# Mutating a minibinder against a DUF3164 family protein

The starting design is a 66-residue, three-helix minibinder that lies against a helical patch of its target, a DUF3164 family protein from Eubacteriales. Every structure and binding outcome here is computed, and none is measured.

Target sequence: MEQNETLENDDVLEFDYTGTDQAGNLAAMAENLSQEEAAAAMKAIEKVRQKRVDDAVRDFRTWFDAALLPILKGFAELVGAKLTIRQDHFHDITAVFTGRCGFDITATQKRMRMVMAVADHISVNRWSGSDEVEFSLIFGFPENEE

Starting binder: MKMTKEEKRKEAKRLGKKYKAMKKEAKARPEGYTPEEKEEAFDLHERIVELVFEIGEIGLLAELFD

Modelled complex:
């Protein structure tokens, strides 16, 4: 006969829970599951959003390093300037060229015209009590608009 | 002289070879670039960047400036 398939019948117990507390418990469990599911969905959405931002930041820096940095390094070498690359908490990239007072900032700007066309901001600083001049190009992180 | 996109790409690659050769030779000398070589290197640098931006292939710059 069917030994394996029918052996379980005597082990099965049926429970019958009755009363208002049972209905309330089920509603509370359903609400708790919905809240847990909503919290998990929000956490997953935020994780996806943060990954998208992280990927965009990496892609922006990778593009800058591949496309613009070679130009900037070559130019810094030619003018004899120190080049420093910074990236701030908004992920904007700043290329800073530092040179002594004999560093011709006007000729530098003229020679860099094409790269300056893609920069969002340009600044020139000369520090009191120093023979160094600082020339900066700022490249905005695309995801920061609005 | 009106250059096509392909002609601009070929010219940028030709100038890139020249730029890299000049850089390699200058690095082999303790004094580096002569004043005349420095001006030529600036002119090459500007022209290469100009051509690459005109064709919109900015990724080419890493190859050209190596």
């Amino acid at each position: 006969m069917e030994q394996n398939e029918t052996l379980e019948n005597d082990d099965v117990l049926e429970f019958d829970y009755t009363g208002t507390d049972q209905a309330g418990n089920l509603a509370a469990m359903a609400e708790n599951l919905s809240q847990e599911e909503a919290a998990a969905a929000m956490k997953a959405i935020e994780k996806v959003r943060q990954k998208r931002v992280d990927d965009a930041v990496r892609d922006f820096r990778t593009w800058f390093d591949a496309a613009l940095l070679p130009i900037l390094k070559g130019f810094a070498e030619l003018v004899g300037a120190k080049l420093t690359i910074r990236q701030d908490h908004f992920h904007d990239i700043t290329a800073v060229f530092t040179g002594r007072c004999g560093f011709d900032i006007t000729a530098t700007q003229k020679r860099m015209r094409m790269v300056m066309a893609v920069a969002d901001h340009i600044s020139v600083n000369r520090w009191s009590g120093s023979d160094e001049v600082e020339f900066s190009l700022i490249f905005g992180f695309p995801e920061n608009e609005e | 002289m009106k250059m096509t996109k392909e002609e601009k790409r070929k010219e940028a690659k030709r100038l890139g070879k020249k730029y890299k050769a000049m850089k390699k030779e200058a690095k082999a000398r303790p004094e580096g670039y002569t004043p005349e070589e420095k001006e030529e290197a600036f002119d090459l640098h500007e022209r290469i960047v100009e051509l690459v931006f005109e064709i919109g292939e900015i990724g080419l710059l890493a190859e050209l400036f190596d």

The binder's second helix supplies most of the contacts, running along the target's Ile71, Phe75, Leu78 and Met114 and offering acidic side chains to Arg111. Its third helix meets target Ala67, Pro70 and Ile71, while its first helix and the following loop reach target Glu77 and Leu78.

Each round makes one mutation in the incumbent, the best binder so far, and compares the two.

## Round 1: p.Phe42Leu

Phe42, in the binder's second helix, rests against target Phe75, Leu78, Val79 and Arg111. Carrying p.Phe42Leu, the predicted complex appears more stable than the starting one, and this variant becomes the incumbent.

Leucine gives up Val79 but keeps the other partners. Elsewhere, binder Tyr19 gains target Leu78 and binder Phe53 gains target Val115, so the smaller side chain may let the whole binder settle closer.

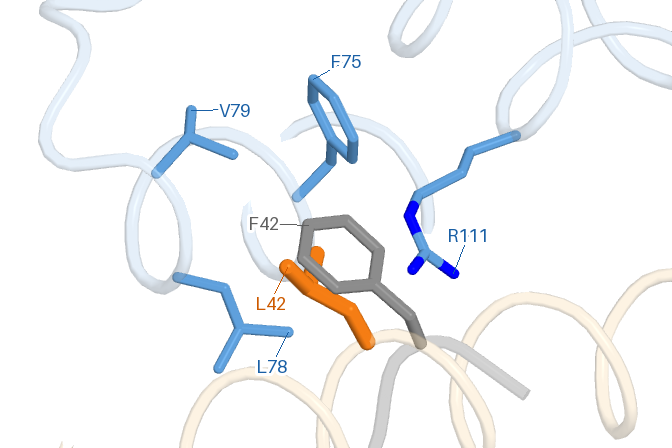
Close-up of p.Phe42Leu, with the old side chain in gray, the new one in orange, and target Phe75, Leu78, Val79 and Arg111 in blue. In every panel, a dashed line is a polar contact in that particular model; the discussion ignores those that don't recur across predictions.

## Round 2: p.Phe53Glu

Further along that helix, Phe53 covers target Ile71, Met114, Val115 and Val118. The p.Phe53Glu variant is predicted to bind far less tightly than the incumbent.

It cannot be placed reliably on the target. A carboxylate is costly to bury, and these nonpolar neighbors probably offer nothing in return.

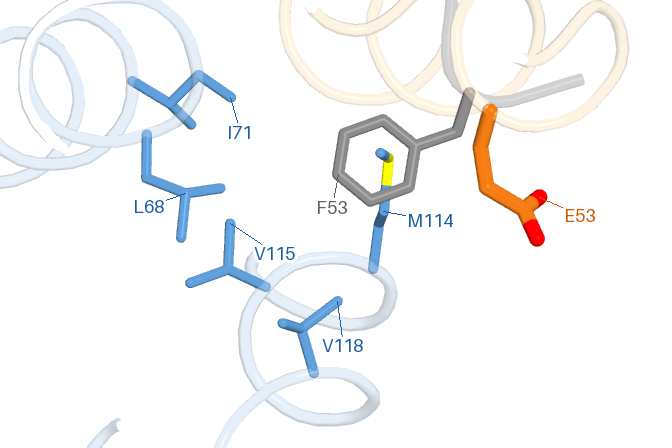
p.Phe53Glu beside target Ile71, Met114, Val115 and Val118.

## Round 3: p.Val49Trp

Val49, one helical turn earlier, touches target Ile71 and Met114. With p.Val49Trp, predicted binding is greatly diminished.

No convincing arrangement of the complex emerges. Tryptophan is hydrophobic too, but its double ring is probably too bulky for the space valine occupies.

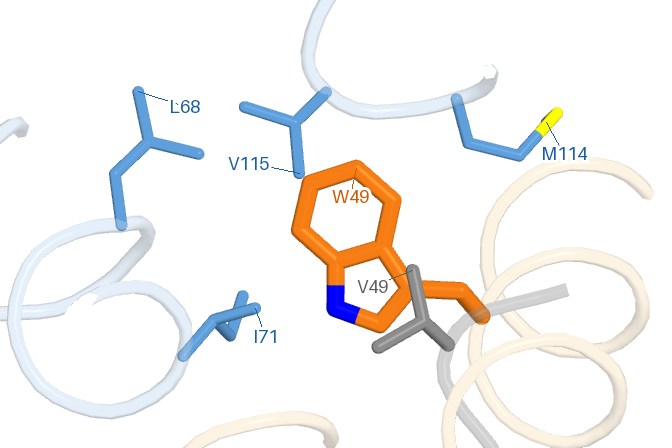
p.Val49Trp among target Leu68, Ile71, Met114 and Val115.

## Round 4: p.Glu50Phe

In the incumbent, the second helix's Glu50 forms a salt bridge with target Arg113. The p.Glu50Phe variant's affinity is estimated to be far lower than the incumbent's.

Its position on the target becomes uncertain. Phenylalanine cannot replace the charge pairing, and its bulk may add to the damage.

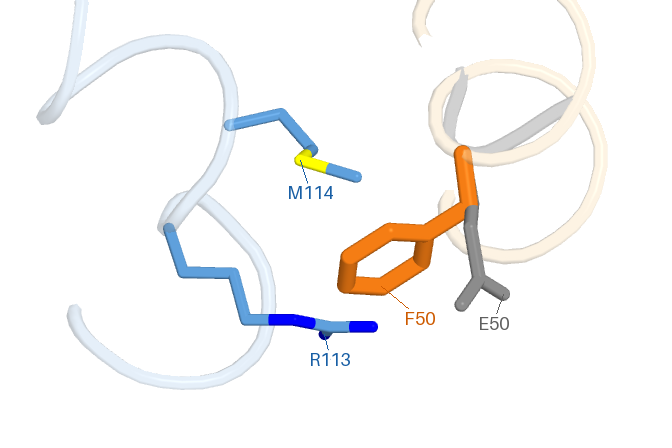
p.Glu50Phe laid onto the earlier design's pose, near target Arg113 and Met114.

## Round 5: p.Ala62Thr

Ala62, in the third helix, only grazes target Ala66 and Pro70. Once p.Ala62Thr is in place, the binder is predicted to bind more strongly, and the mutation joins Leu42 in the incumbent.

Threonine forms a hydrogen bond to the backbone of target Ala66. A small polar side chain plausibly suits this edge of the interface, where alanine does little.

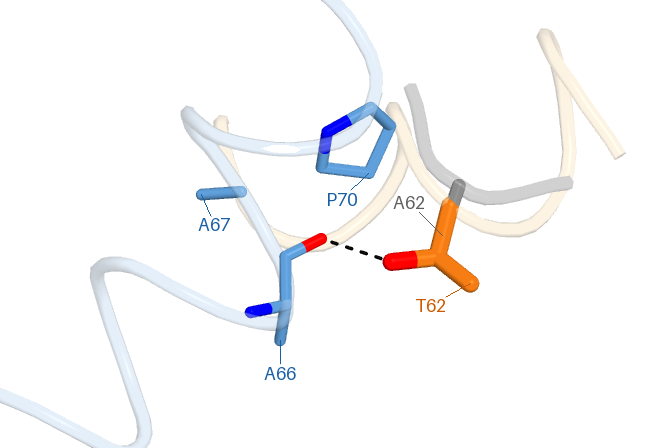
p.Ala62Thr next to target Ala66, Ala67 and Pro70.

## Round 6: p.Val49Ala

This mutation shrinks Val49, which still meets target Ile71 and Met114. Given p.Val49Ala, binding is expected to be sharply diminished.

Alanine just brushes Ile71 and loses Met114. Binder Glu50 picks up Met114, while binder Tyr19 leaves target Leu78. Taken with the tryptophan result, this suggests a snug site where side-chain size matters in both directions.

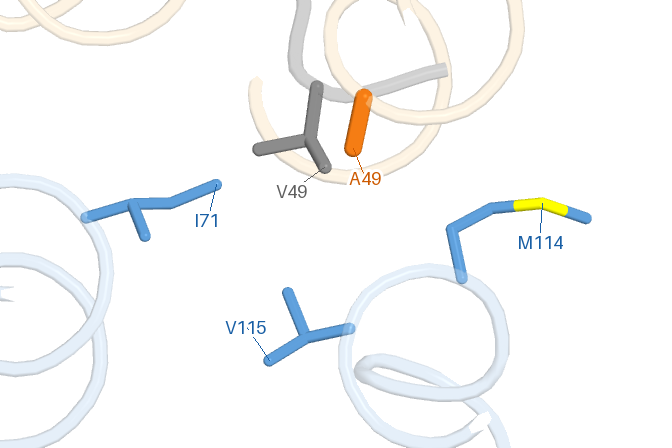
p.Val49Ala with target Ile71, Met114 and Val115.

## Round 7: p.Gly59Glu

Gly59, in the third helix, has no consistent contact with the target. Carrying p.Gly59Glu, the modelled complex appears less stable than the incumbent's.

Glutamate finds no lasting partner either, and binder Glu46 stops packing against target Arg113. The effect may be indirect, since the contacts at position 59 don't explain it.

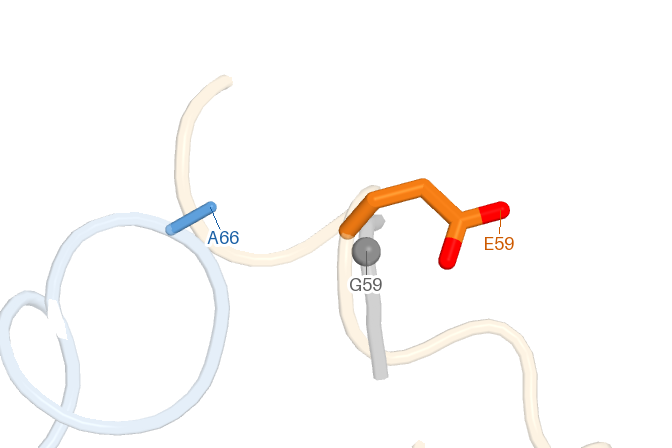
p.Gly59Glu shown with target Ala66.

## Round 8: p.Leu61His

Leu61 extends from the third helix to target Ala67 and Ile71. The complex with the p.Leu61His variant is predicted to be much looser than the incumbent's.

Histidine keeps Ala67 but loses Ile71. Binder Leu42 also loses a backbone hydrogen bond to target Arg111, and binder Glu46 its packing against target Arg113. A polar ring probably fits this hydrophobic spot poorly enough to shift the binder.

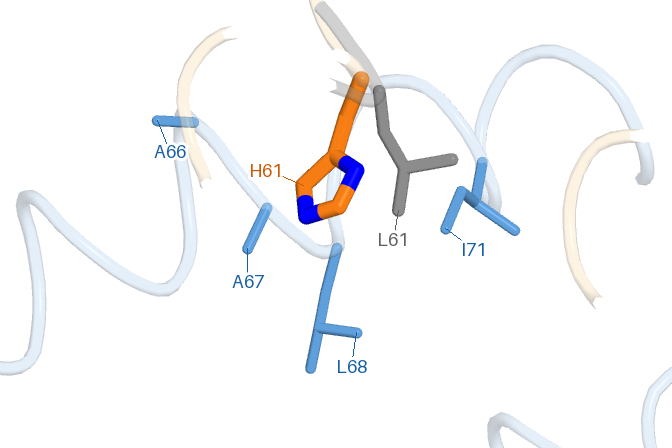
p.Leu61His near target Ala66, Ala67, Leu68 and Ile71.

## Round 9: p.Phe53Leu

The binder's Phe53 now contacts target Ile71, Met114 and Val118. For the p.Phe53Leu mutant, computed binding falls steeply.

The prediction settles on no dependable binding mode. Leucine is nonpolar, so hydrophobicity alone seems insufficient here, and the site may need the reach of a flat ring.

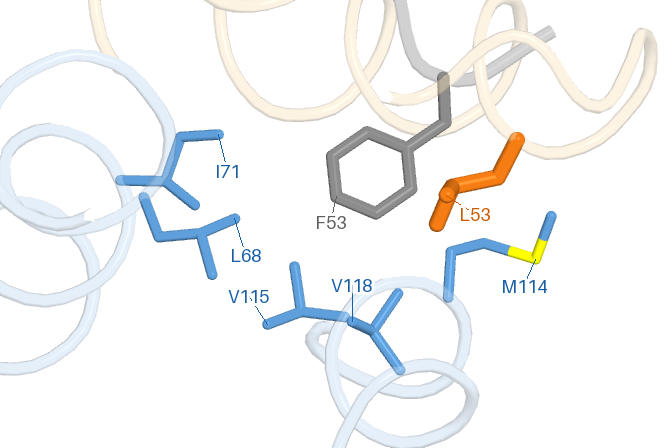
p.Phe53Leu facing target Ile71, Met114, Val115 and Val118.

## Round 10: p.His45Arg

His45, in the second helix, hydrogen-bonds to the backbone of target Ile71 and nestles against Ile71, Gly74 and Phe75. The estimated affinity of the p.His45Arg variant is far below the incumbent's.

Where it would sit is unclear. Glycine leaves a shallow hollow on a helix, which likely accommodates a compact ring better than a long, charged arginine.

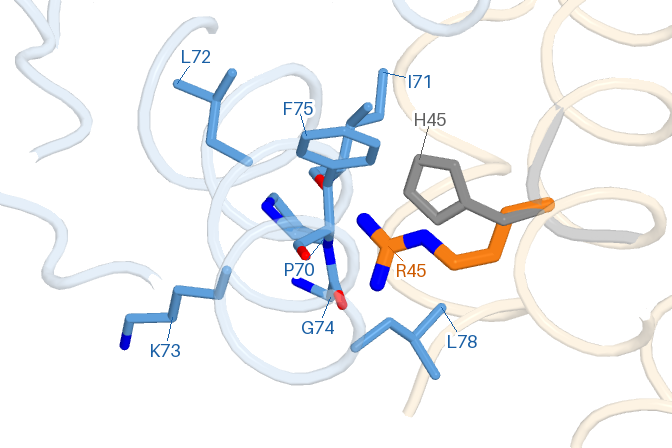
p.His45Arg laid onto the earlier design's pose, by target Ile71, Gly74, Phe75 and Leu78.

## Round 11: p.Tyr33Trp

Tyr33, in the loop before the second helix, leans on target Leu78. With p.Tyr33Trp, the binder is predicted to bind much more weakly than the incumbent.

Tryptophan keeps Leu78 and adds a hydrogen bond to target Glu77. However, binder Tyr19 loses Leu78, Lys23 its salt bridge with Glu77, and Leu42 its backbone hydrogen bond to target Arg111. The larger ring seems to win its new bond by disturbing its neighbors.

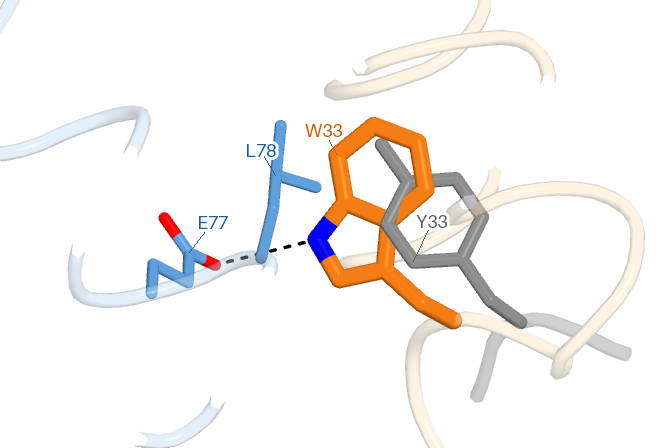
p.Tyr33Trp alongside target Glu77 and Leu78.

## Round 12: p.Ile58His

Ile58, in the third helix, lies against target Ala67. Given p.Ile58His, binding is expected to improve, and the incumbent now carries His58 along with Leu42 and Thr62.

Histidine keeps the Ala67 contact. Binder Leu61 gains target Pro70, while binder Thr62 loses its hydrogen bond to target Ala66. The third helix may be seated better, though this trade doesn't clearly account for the gain.

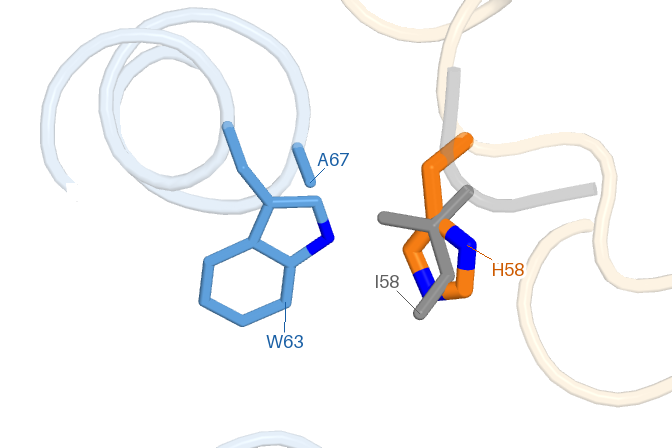
p.Ile58His near target Trp63 and Ala67.

## Round 13: p.Lys23Arg

Lys23, in the first helix, forms a salt bridge with target Glu77. Carrying p.Lys23Arg, the predicted complex appears about as stable as the incumbent's, and the mutation is not kept.

Arginine makes only glancing contact with Glu77. Retaining a positive charge nearby may be enough, or this salt bridge may contribute little.

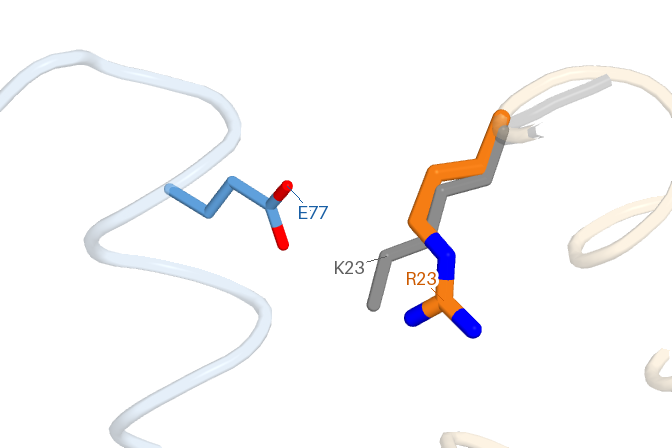
p.Lys23Arg opposite target Glu77.

## Round 14: p.Leu61His

This mutation returns with His58 present, and with Leu61 touching target Ala67, Pro70 and Ile71. The p.Leu61His variant is predicted to bind less tightly than the incumbent, though the drop is smaller than in round 8.

Histidine now keeps Pro70 and Ile71 and hydrogen-bonds to the backbone of Ala67. That may soften the penalty, but a nonpolar side chain still seems the better match.

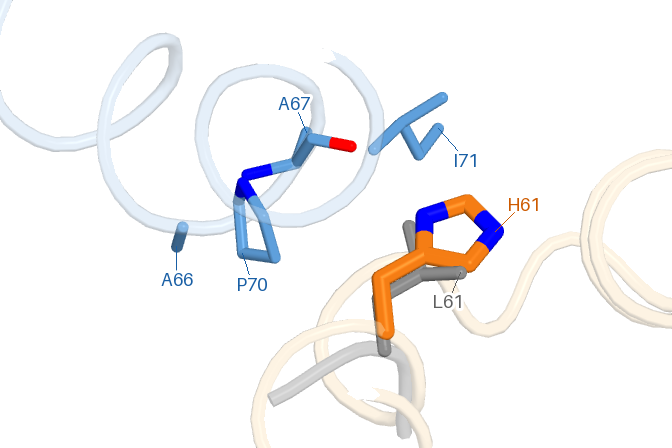
p.Leu61His with target Ala66, Ala67, Pro70 and Ile71.

## Round 15: p.Lys38Arg

Lys38, early in the second helix, just reaches target Leu78. In the p.Lys38Arg mutant, predicted binding is essentially preserved, and the incumbent stands.

Arginine lies along Leu78 and hydrogen-bonds to its backbone. At this margin of the interface, the cost of pinning a flexible side chain and displacing water may cancel the benefit.

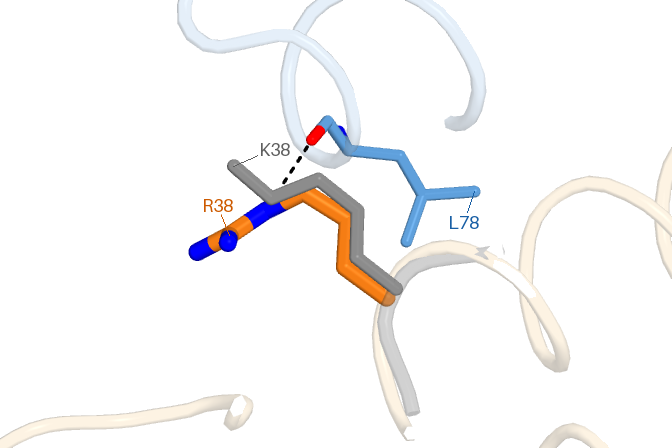
p.Lys38Arg beside target Leu78.

## Round 16: p.Phe53Ile

The incumbent's Phe53 spans target Ile71, Met114, Val115 and Val118. Affinity for the p.Phe53Ile variant is estimated to be much lower than the incumbent's.

As with glutamate and leucine, no trustworthy placement results. Each of these replacements is smaller and lacks a ring, which points to phenylalanine's size and shape as the likely requirement.

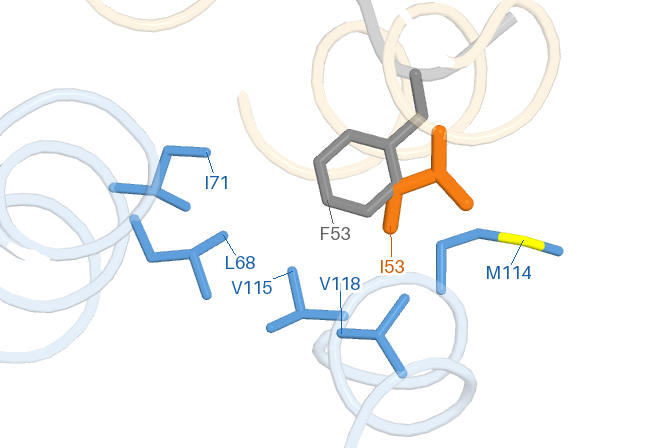
p.Phe53Ile among target Ile71, Met114, Val115 and Val118.

## Round 17: p.Phe65Tyr

Phe65, near the binder's C-terminus, sits against target Pro70 and Ile71. With p.Phe65Tyr, the binder is predicted to bind far more weakly than the incumbent.

A single added hydroxyl leaves the binding mode unresolved. It may clash or end up buried without a partner, but no reliable contacts are available to explain so large a drop.

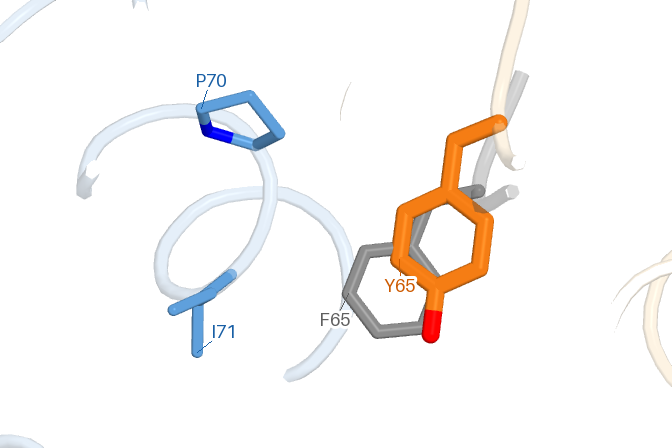
p.Phe65Tyr laid onto the earlier design's pose, next to target Pro70 and Ile71.

## Round 18: p.Tyr33Arg

The binder's loop residue Tyr33 still rests on target Leu78. Given p.Tyr33Arg, binding is expected to be severely diminished.

The variant has no well-defined position on the target. A flexible, charged chain probably covers leucine poorly, and since tryptophan also falls far short, the site seems to prefer a ring of tyrosine's size.

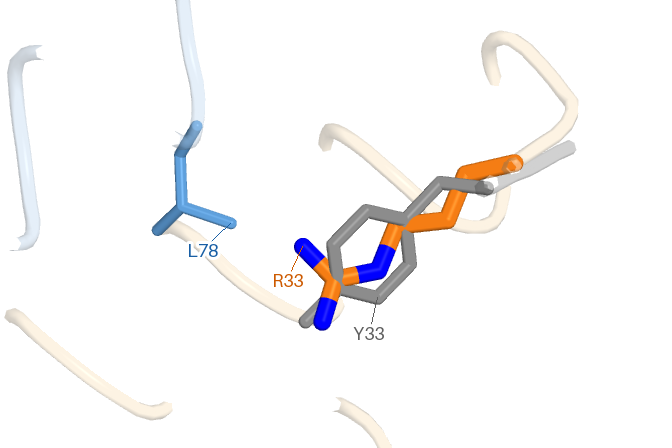
p.Tyr33Arg laid onto the earlier design's pose, near target Leu78.

## Round 19: p.Leu61Met

The binder's Leu61 contacts target Ala67, Pro70 and Ile71. Carrying p.Leu61Met, the modelled complex appears roughly as stable as the incumbent's, so leucine stays.

Methionine keeps the same partners, and binder Thr62 regains its hydrogen bond to target Ala66 with no clear benefit. Set against the histidine results, this suggests that position 61 needs a medium-sized nonpolar side chain, with some latitude in shape.

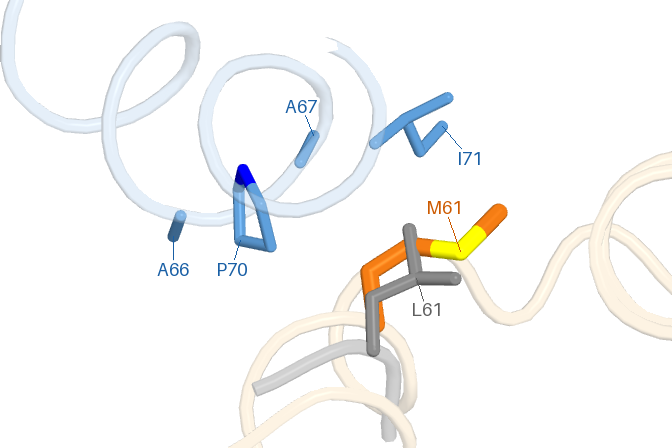
p.Leu61Met against target Ala66, Ala67, Pro70 and Ile71.

## The resulting design

The best design carries p.Phe42Leu, p.Ile58His and p.Ala62Thr. It is predicted to bind far better than the starting design, and its interface is modelled with confidence.

Final binder: MKMTKEEKRKEAKRLGKKYKAMKKEAKARPEGYTPEEKEEALDLHERIVELVFEIGEHGLLTELFD

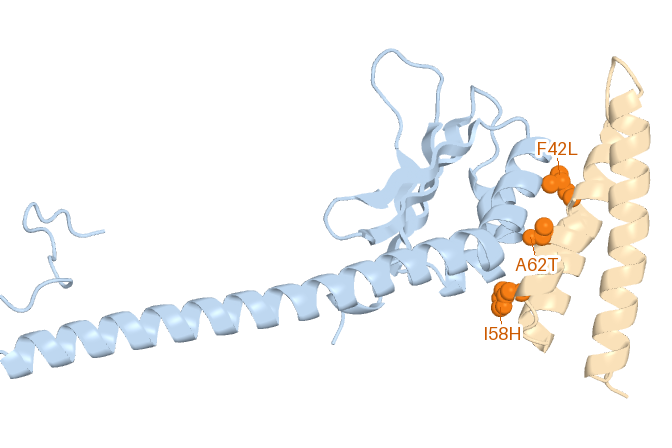
The whole final complex, with the target in pale blue, the binder in pale orange, and the side chains that differ from the start as orange spheres.

## What this target wants from a binder

The predictions favor a closely fitted hydrophobic core over the target's Ile71, Met114, Val115 and Val118, built from binder Phe53 and Val49. Beside it, they favor leucine or methionine at binder position 61 and phenylalanine at 65, covering target Pro70 and Ile71. Binder His45 suits the surface around target Gly74, while leucine at 42 and tyrosine at 33 suit target Leu78.

Around that core, the predicted interface pairs opposite charges. Binder Glu39, Asp43 and Glu46 meet target Arg111, Glu46 also reaches Arg113, and binder Lys23 and Lys27 meet target Glu77. Glutamate is strongly preferred to phenylalanine at binder position 50. The edge offers more freedom: histidine at 58 and threonine at 62 are favored, and arginine is tolerated at 23 and 38.

The predictions argue against resizing Val49, removing the ring at 53, adding a hydroxyl at 65, and placing histidine at 61, glutamate at 59, arginine at 33 or 45, or tryptophan at 33. They also caution against judging a mutation by one new hydrogen bond, since the fit of the whole interface appears to count for more.